Scientist: The target is a bacterial DUF86 domain-containing protein: MRISNGVNKDFVKMKISLIGEEMERLKEFSGFSFQEIVTNFIRQATVERLLERIINRAIDINQHLIGELLPEEMQSPKSYKETFLKLAELGVYPKEFAESIAKSAGTRNVLVHDYNNVDYSKIYSSVSDCLKDYHQYCDYILLFISEKIPK

The starting nanobody, numbered sequentially along its chain, is: QVQLVESGGGLVQAGGSLRLSCAASGSTSSIRIMGWYRQAPGKQRELVAAITGNGNTNYADSVKGRFTISRGNAKNTVYLQMNSLSVEDTAVYYCAALALLADPVTNDLYVEQYWGQGTQVTVSS

Here is the predicted structure of the unmutated complex.
Amino acid sequence: MRISNGVNKDFVKMKISLIGEEMERLKEFSGFSFQEIVTNFIRQATVERLLERIINRAIDINQHLIGELLPEEMQSPKSYKETFLKLAELGVYPKEFAESIAKSAGTRNVLVHDYNNVDYSKIYSSVSDCLKDYHQYCDYILLFISEKIPK
Amino acid sequence: QVQLVESGGGLVQAGGSLRLSCAASGSTSSIRIMGWYRQAPGKQRELVAAITGNGNTNYADSVKGRFTISRGNAKNTVYLQMNSLSVEDTAVYYCAALALLADPVTNDLYVEQYWGQGTQVTVSS
Repeated sequence: MRISNGVNKDFVKMKISLIGEEMERLKEFSGFSFQEIVTNFIRQATVERLLERIINRAIDINQHLIGELLPEEMQSPKSYKETFLKLAELGVYPKEFAESIAKSAGTRNVLVHDYNNVDYSKIYSSVSDCLKDYHQYCDYILLFISEKIPK
Repeated sequence: QVQLVESGGGLVQAGGSLRLSCAASGSTSSIRIMGWYRQAPGKQRELVAAITGNGNTNYADSVKGRFTISRGNAKNTVYLQMNSLSVEDTAVYYCAALALLADPVTNDLYVEQYWGQGTQVTVSS
């Protein structure tokens, strides 16, 4: 059953709006070539920060939905990647999408913990993947919470 | 701001079909989800069907296989094709939209839900 008892729709909507703002900012970099991003320290740092913030806000949503919807007898996720996979088990989105977007948690770990060794082509590829995946993620989340009717 | 206008409701015999339409106007590029809810007398409003811009859909279990939500060519219109109607489908049907809007002063984004006026569907036995 996908009925969300105790899900805070306002919290989820606020996180979605924040992801939207970060994605709008990230789109501003889509007009730059790969070389124009990697040769400018400010652009590079900004892109990496935006990616980190998008992924962290999605993890916040994941943890909230899991905390409210996961039955007590079921195992809690042990990692940020696992939170994305758990949402498919909760019926939020299909398994194949969960597997695709869960890779984003790996990207977050690289950006946060190994900044000086970041492969620039990997960063640029992650911008494209992030925008595609997180637009779809936000739509799935909004579709899921649409089953709760405001009074 | 988004405005939603429903049409296509009415009286139909059990086993029949109806097609509802909803046209959105205003800040339509901001719409992420469109869909249909219904409310029978004395009951809570419930989701019937919803659709994303990419065509992903969600249906209430009670209507799966009988109802189909789709988007029009203009993308600002959604349709609900209702087949094999029964008395239990009698309700006021509301078009709804979830939009991601920008505050015109601050440019901050916010999520807002919009409702149409509702259209009555009555299924006679």

Every structure and binding outcome here is computed rather than measured.

Is the variant with binder replacements L100F and L109Y worth pursuing?

Colleague: No, it is predicted to bind worse than the start. In CDR3, L100 rests against target S17, while L109 lies on target G20 and E21 and makes a backbone hydrogen bond to E21. The variant has no reliable placement. The aromatic rings may be too bulky, but their effects cannot be separated.

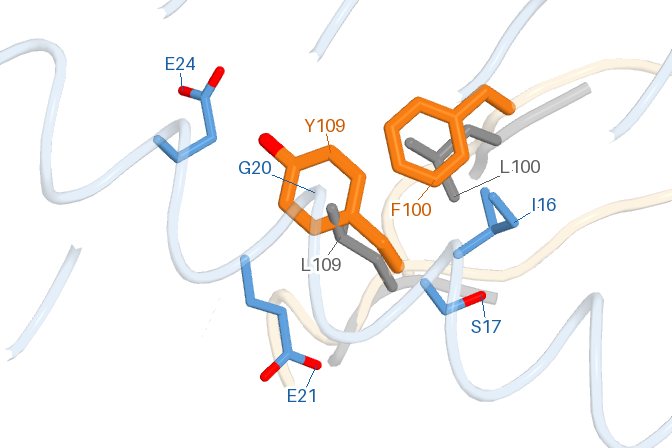
L100F and L109Y are shown by target I16, S17, G20, E21 and E24, with old side chains gray, new ones orange and target residues blue. Here and below, any dashes link polar atoms that lie close in one sampled model; the text counts only contacts that most of the models share.

Scientist: Does V111Y leave binding unchanged?

Colleague: No, predicted binding goes down, so the start remains the working design. V111 in CDR3 sits against target K13. Tyrosine leaves the binding position uncertain, perhaps because the ring needs more room than valine.

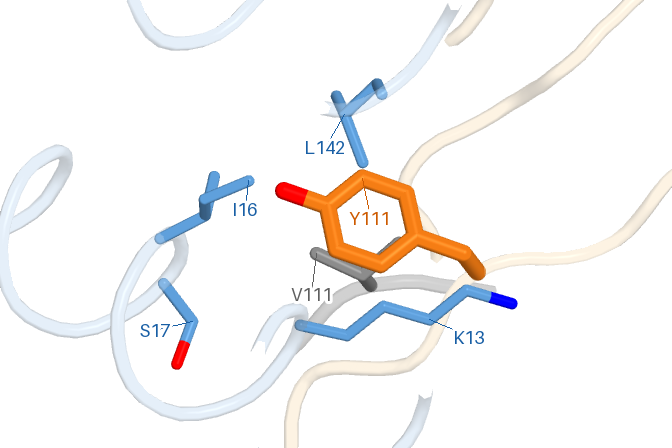
V111Y is shown with target K13, I16, S17 and L142.

Scientist: Would the N58R variant bind better or worse than the working design?

Colleague: Far better, by prediction. N58 in CDR2 touches only target L143. Arginine keeps that contact, extends to target F144, hydrogen-bonds to the G91 backbone and forms a salt bridge with E147. Its long stem and charged tip appear to suit a hydrophobic patch with polar partners at its edge. N58R carries forward.

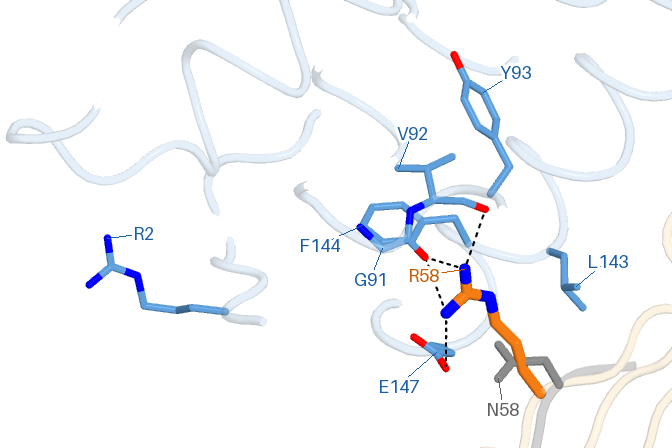
N58R is shown with target G91, L143, F144 and E147.

Scientist: Do R32L and R58K together disrupt association with the target?

Colleague: Yes, modelled association is severely disrupted. R32 in CDR1 hydrogen-bonds to target H135, leans on L142 and pairs with the charge of D139. The variant docks differently, with L32 against target A45, T46 and R49, and K58 against target F41. Both arginine networks are gone, so neither replacement alone takes the blame.

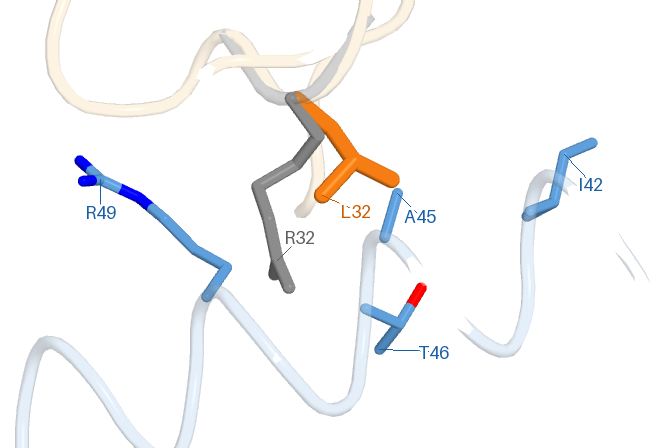
R32L is shown by target I42, A45, T46 and R49, with the old binder laid onto the new pose.

Scientist: Is L100Q worth pursuing for binding?

Colleague: No, it is expected to bind far worse. The leucine lies against target S17, and with glutamine no dependable complex emerges. Although serine is polar, this CDR3 position seems to prefer leucine's nonpolar shape.

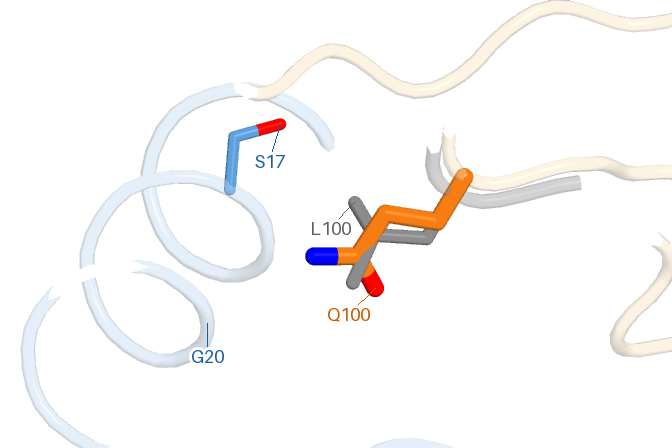
L100Q is shown with target S17 and G20.

Scientist: Does L98Y leave binding unchanged?

Colleague: No, computed binding goes down. L98 in CDR3 only grazes target K13, L142 and S146, whereas tyrosine presses against them all. The contacts don't explain the loss, but they show that fuller contact need not help.

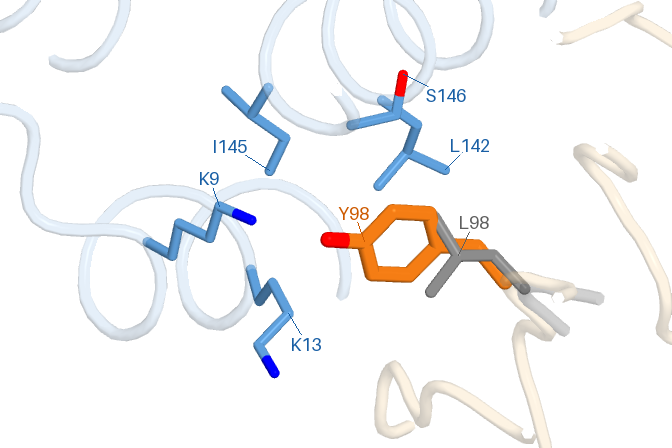
L98Y is shown with target K9, K13, L142, I145 and S146.

Scientist: Would R58K alone bind better or worse than the working design?

Colleague: Far worse, in the prediction. Lysine retains the contact with target L143 and the salt bridge to E147, but loses F144 and the hydrogen bond to the G91 backbone. Positive charge is apparently insufficient: arginine's broad guanidinium group can engage more partners at once.

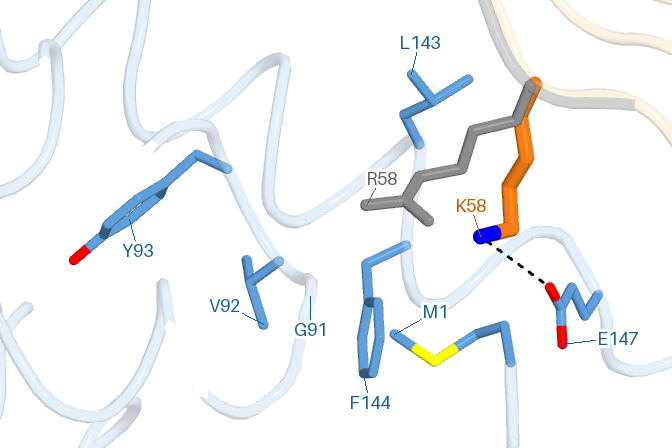
R58K is shown with target G91, L143, F144 and E147.

Scientist: Does R32S with Y110F disrupt association?

Colleague: Yes, predicted association suffers greatly, and the binder cannot be placed with confidence. Serine lacks the reach and charge that R32 offers target H135 and D139. Y110 in CDR3 only brushes target S17, and phenylalanine removes its hydroxyl. This pair doesn't reveal each replacement's share.

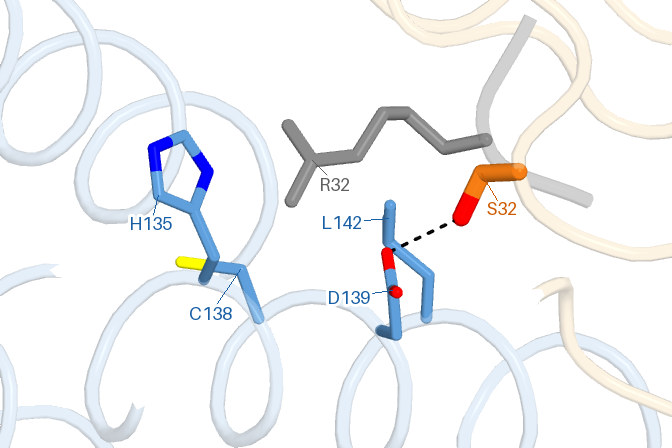
R32S is shown with target H135, C138, D139 and L142.

Scientist: Is the variant combining R32E and L109I worth pursuing?

Colleague: No, its predicted binding is far worse, with no settled pose. Glutamate would put a negative charge near target D139, and isoleucine's branching might disturb the fit against target G20 and E21. Either could contribute.

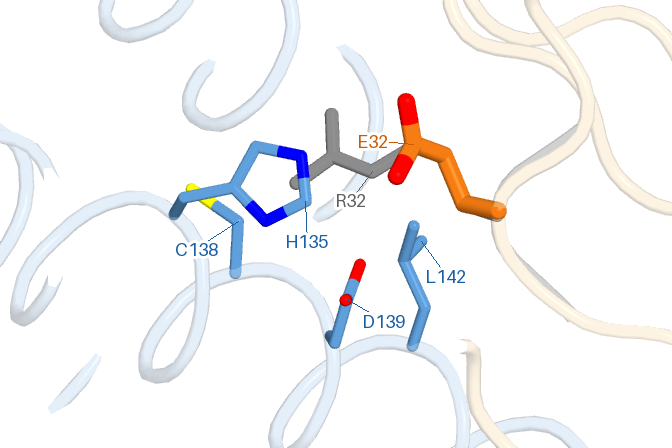
R32E is shown by target H135, C138, D139 and L142, with the variant laid onto the earlier pose.

Scientist: Does R32S by itself leave binding unchanged?

Colleague: No, modelled binding drops sharply, again without a trustworthy placement. Losing this arginine is thus damaging even without Y110F, which suggests that its bonds to target H135 and D139 anchor CDR1.

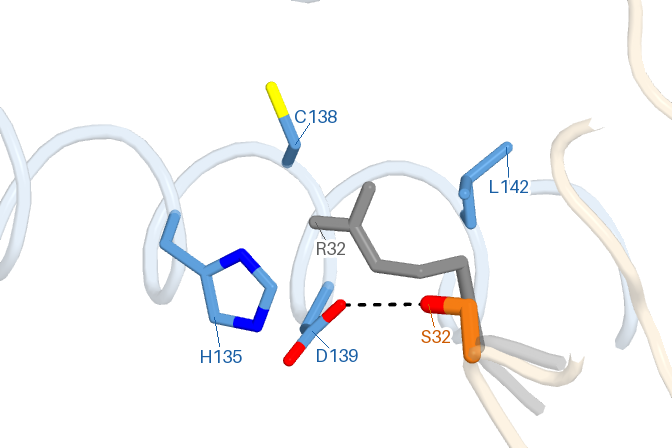
R32S is shown beside target H135, C138, D139 and L142.

Scientist: Would N56V with L100T bind better or worse than the working design?

Colleague: Worse, as modelled. N56 in CDR2 hydrogen-bonds to target Y140; valine touches Y140 and L143 but cannot make that bond. T100 loses leucine's steady contact with target S17, and binder R32 also loses a hydrogen bond to target H135. Any of these losses could matter.

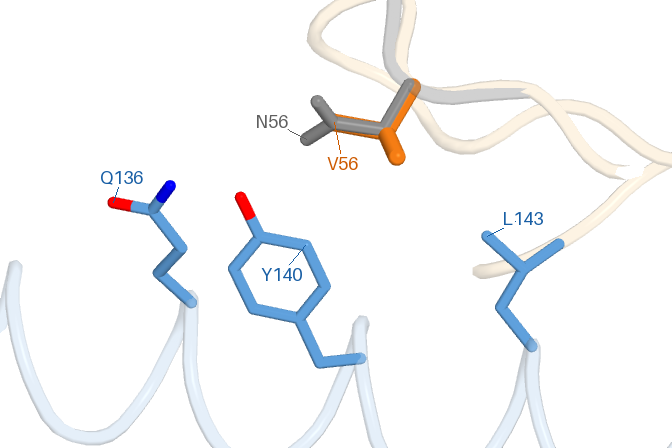
N56V is shown with target Q136, Y140 and L143.

Scientist: Do R32N and I51L disrupt association?

Colleague: Yes, a large disruption is predicted, and the binding position is unclear. I51 in CDR2 hardly meets target L143, and its role isn't isolated. Asparagine is short and neutral, so the result fits a need for arginine opposite target D139.

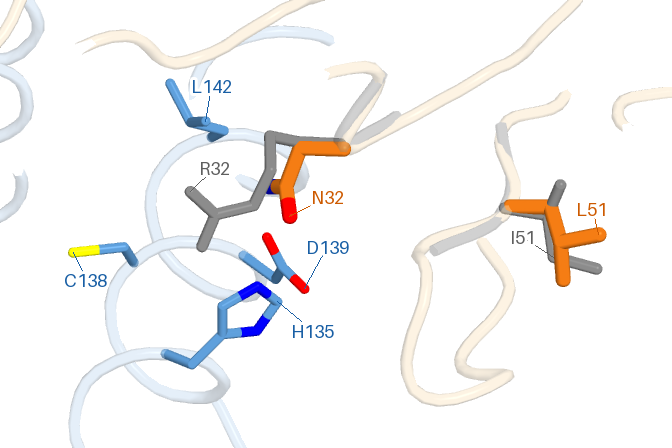
R32N and I51L are shown with target H135, C138, D139 and L142, with the variant laid onto the earlier pose.

Scientist: Is N56M worth pursuing?

Colleague: No, it is predicted to bind worse. Methionine spreads across target Q136, D139 and Y140 but, like valine, gives up the hydrogen bond to Y140. Extra packing apparently doesn't repay that loss.

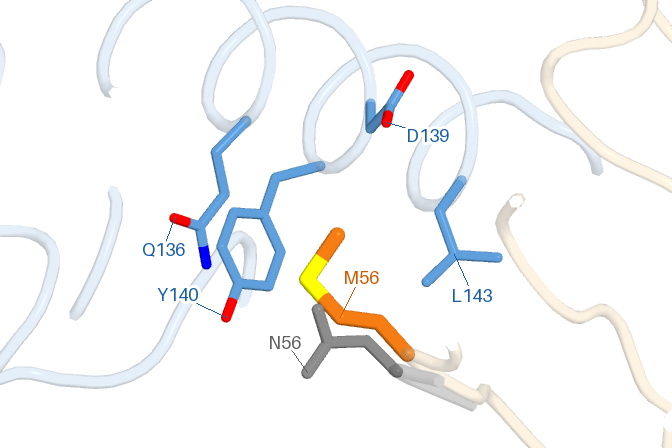
N56M is shown with target Q136, D139, Y140 and L143.

Scientist: Does N54A leave binding unchanged?

Colleague: No, predicted binding goes up. N54 in CDR2 just skims target Q136, and alanine has no consistent target contact, so the contacts don't explain the gain. N54A joins N58R in the working design.

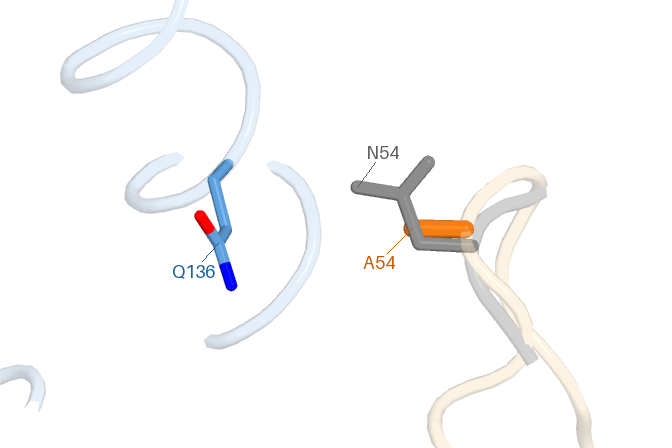
N54A is shown with target Q136.

Scientist: Would I33V with D108R bind better or worse than that design?

Colleague: Better, by prediction, and both carry forward. In CDR1, valine keeps isoleucine's contacts with target L142 and L143 but no longer reaches D139. In CDR3, D108 sits near the like charge of target E21, whereas arginine lies against E21 and forms a salt bridge. Turning repulsion into attraction is a plausible reason, though neither replacement is tested alone.

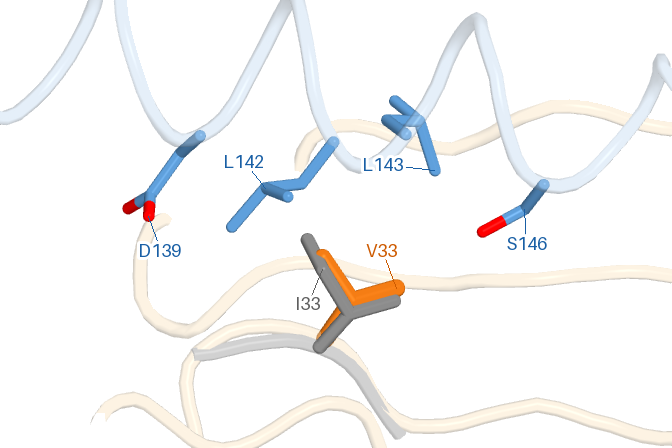
I33V is shown with target D139, L142, L143 and S146.

Scientist: Which design is best overall?

Colleague: The one carrying I33V, N54A, N58R and D108R. It has a confidently modelled interface and is predicted to bind far better than the start: QVQLVESGGGLVQAGGSLRLSCAASGSTSSIRVMGWYRQAPGKQRELVAAITGAGNTRYADSVKGRFTISRGNAKNTVYLQMNSLSVEDTAVYYCAALALLADPVTNRLYVEQYWGQGTQVTVSS

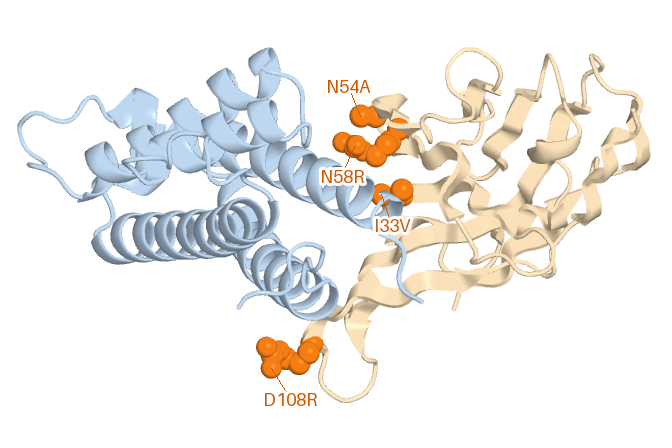
The whole final complex is shown with the target pale blue, the binder pale orange and side chains that differ from the start as orange spheres.

Scientist: What does this target want from a binder?

Colleague: The predictions favor arginines facing the acidic residues of this mostly helical surface. Binder R32, at target H135 and D139, and binder R58, at target G91, L143, F144 and E147, have the clearest support. Binder R108 opposite target E21 is favored in combination with V33, which covers target L142 and L143.

Around these, they favor binder N56 for its hydrogen bond to target Y140, a small alanine at 54, and aliphatic CDR3 side chains: L98 by target L142, L100 by S17, L109 by G20 and E21, and V111 by K13. The binder's framework Y37 and L47 meet the target around S146 and E147, though no variant tests them.

The predictions argue against removing R32, substituting lysine at 58, trading the hydrogen bond at 56 for hydrophobic contact, making 100 polar, or putting aromatic rings at those aliphatic CDR3 positions.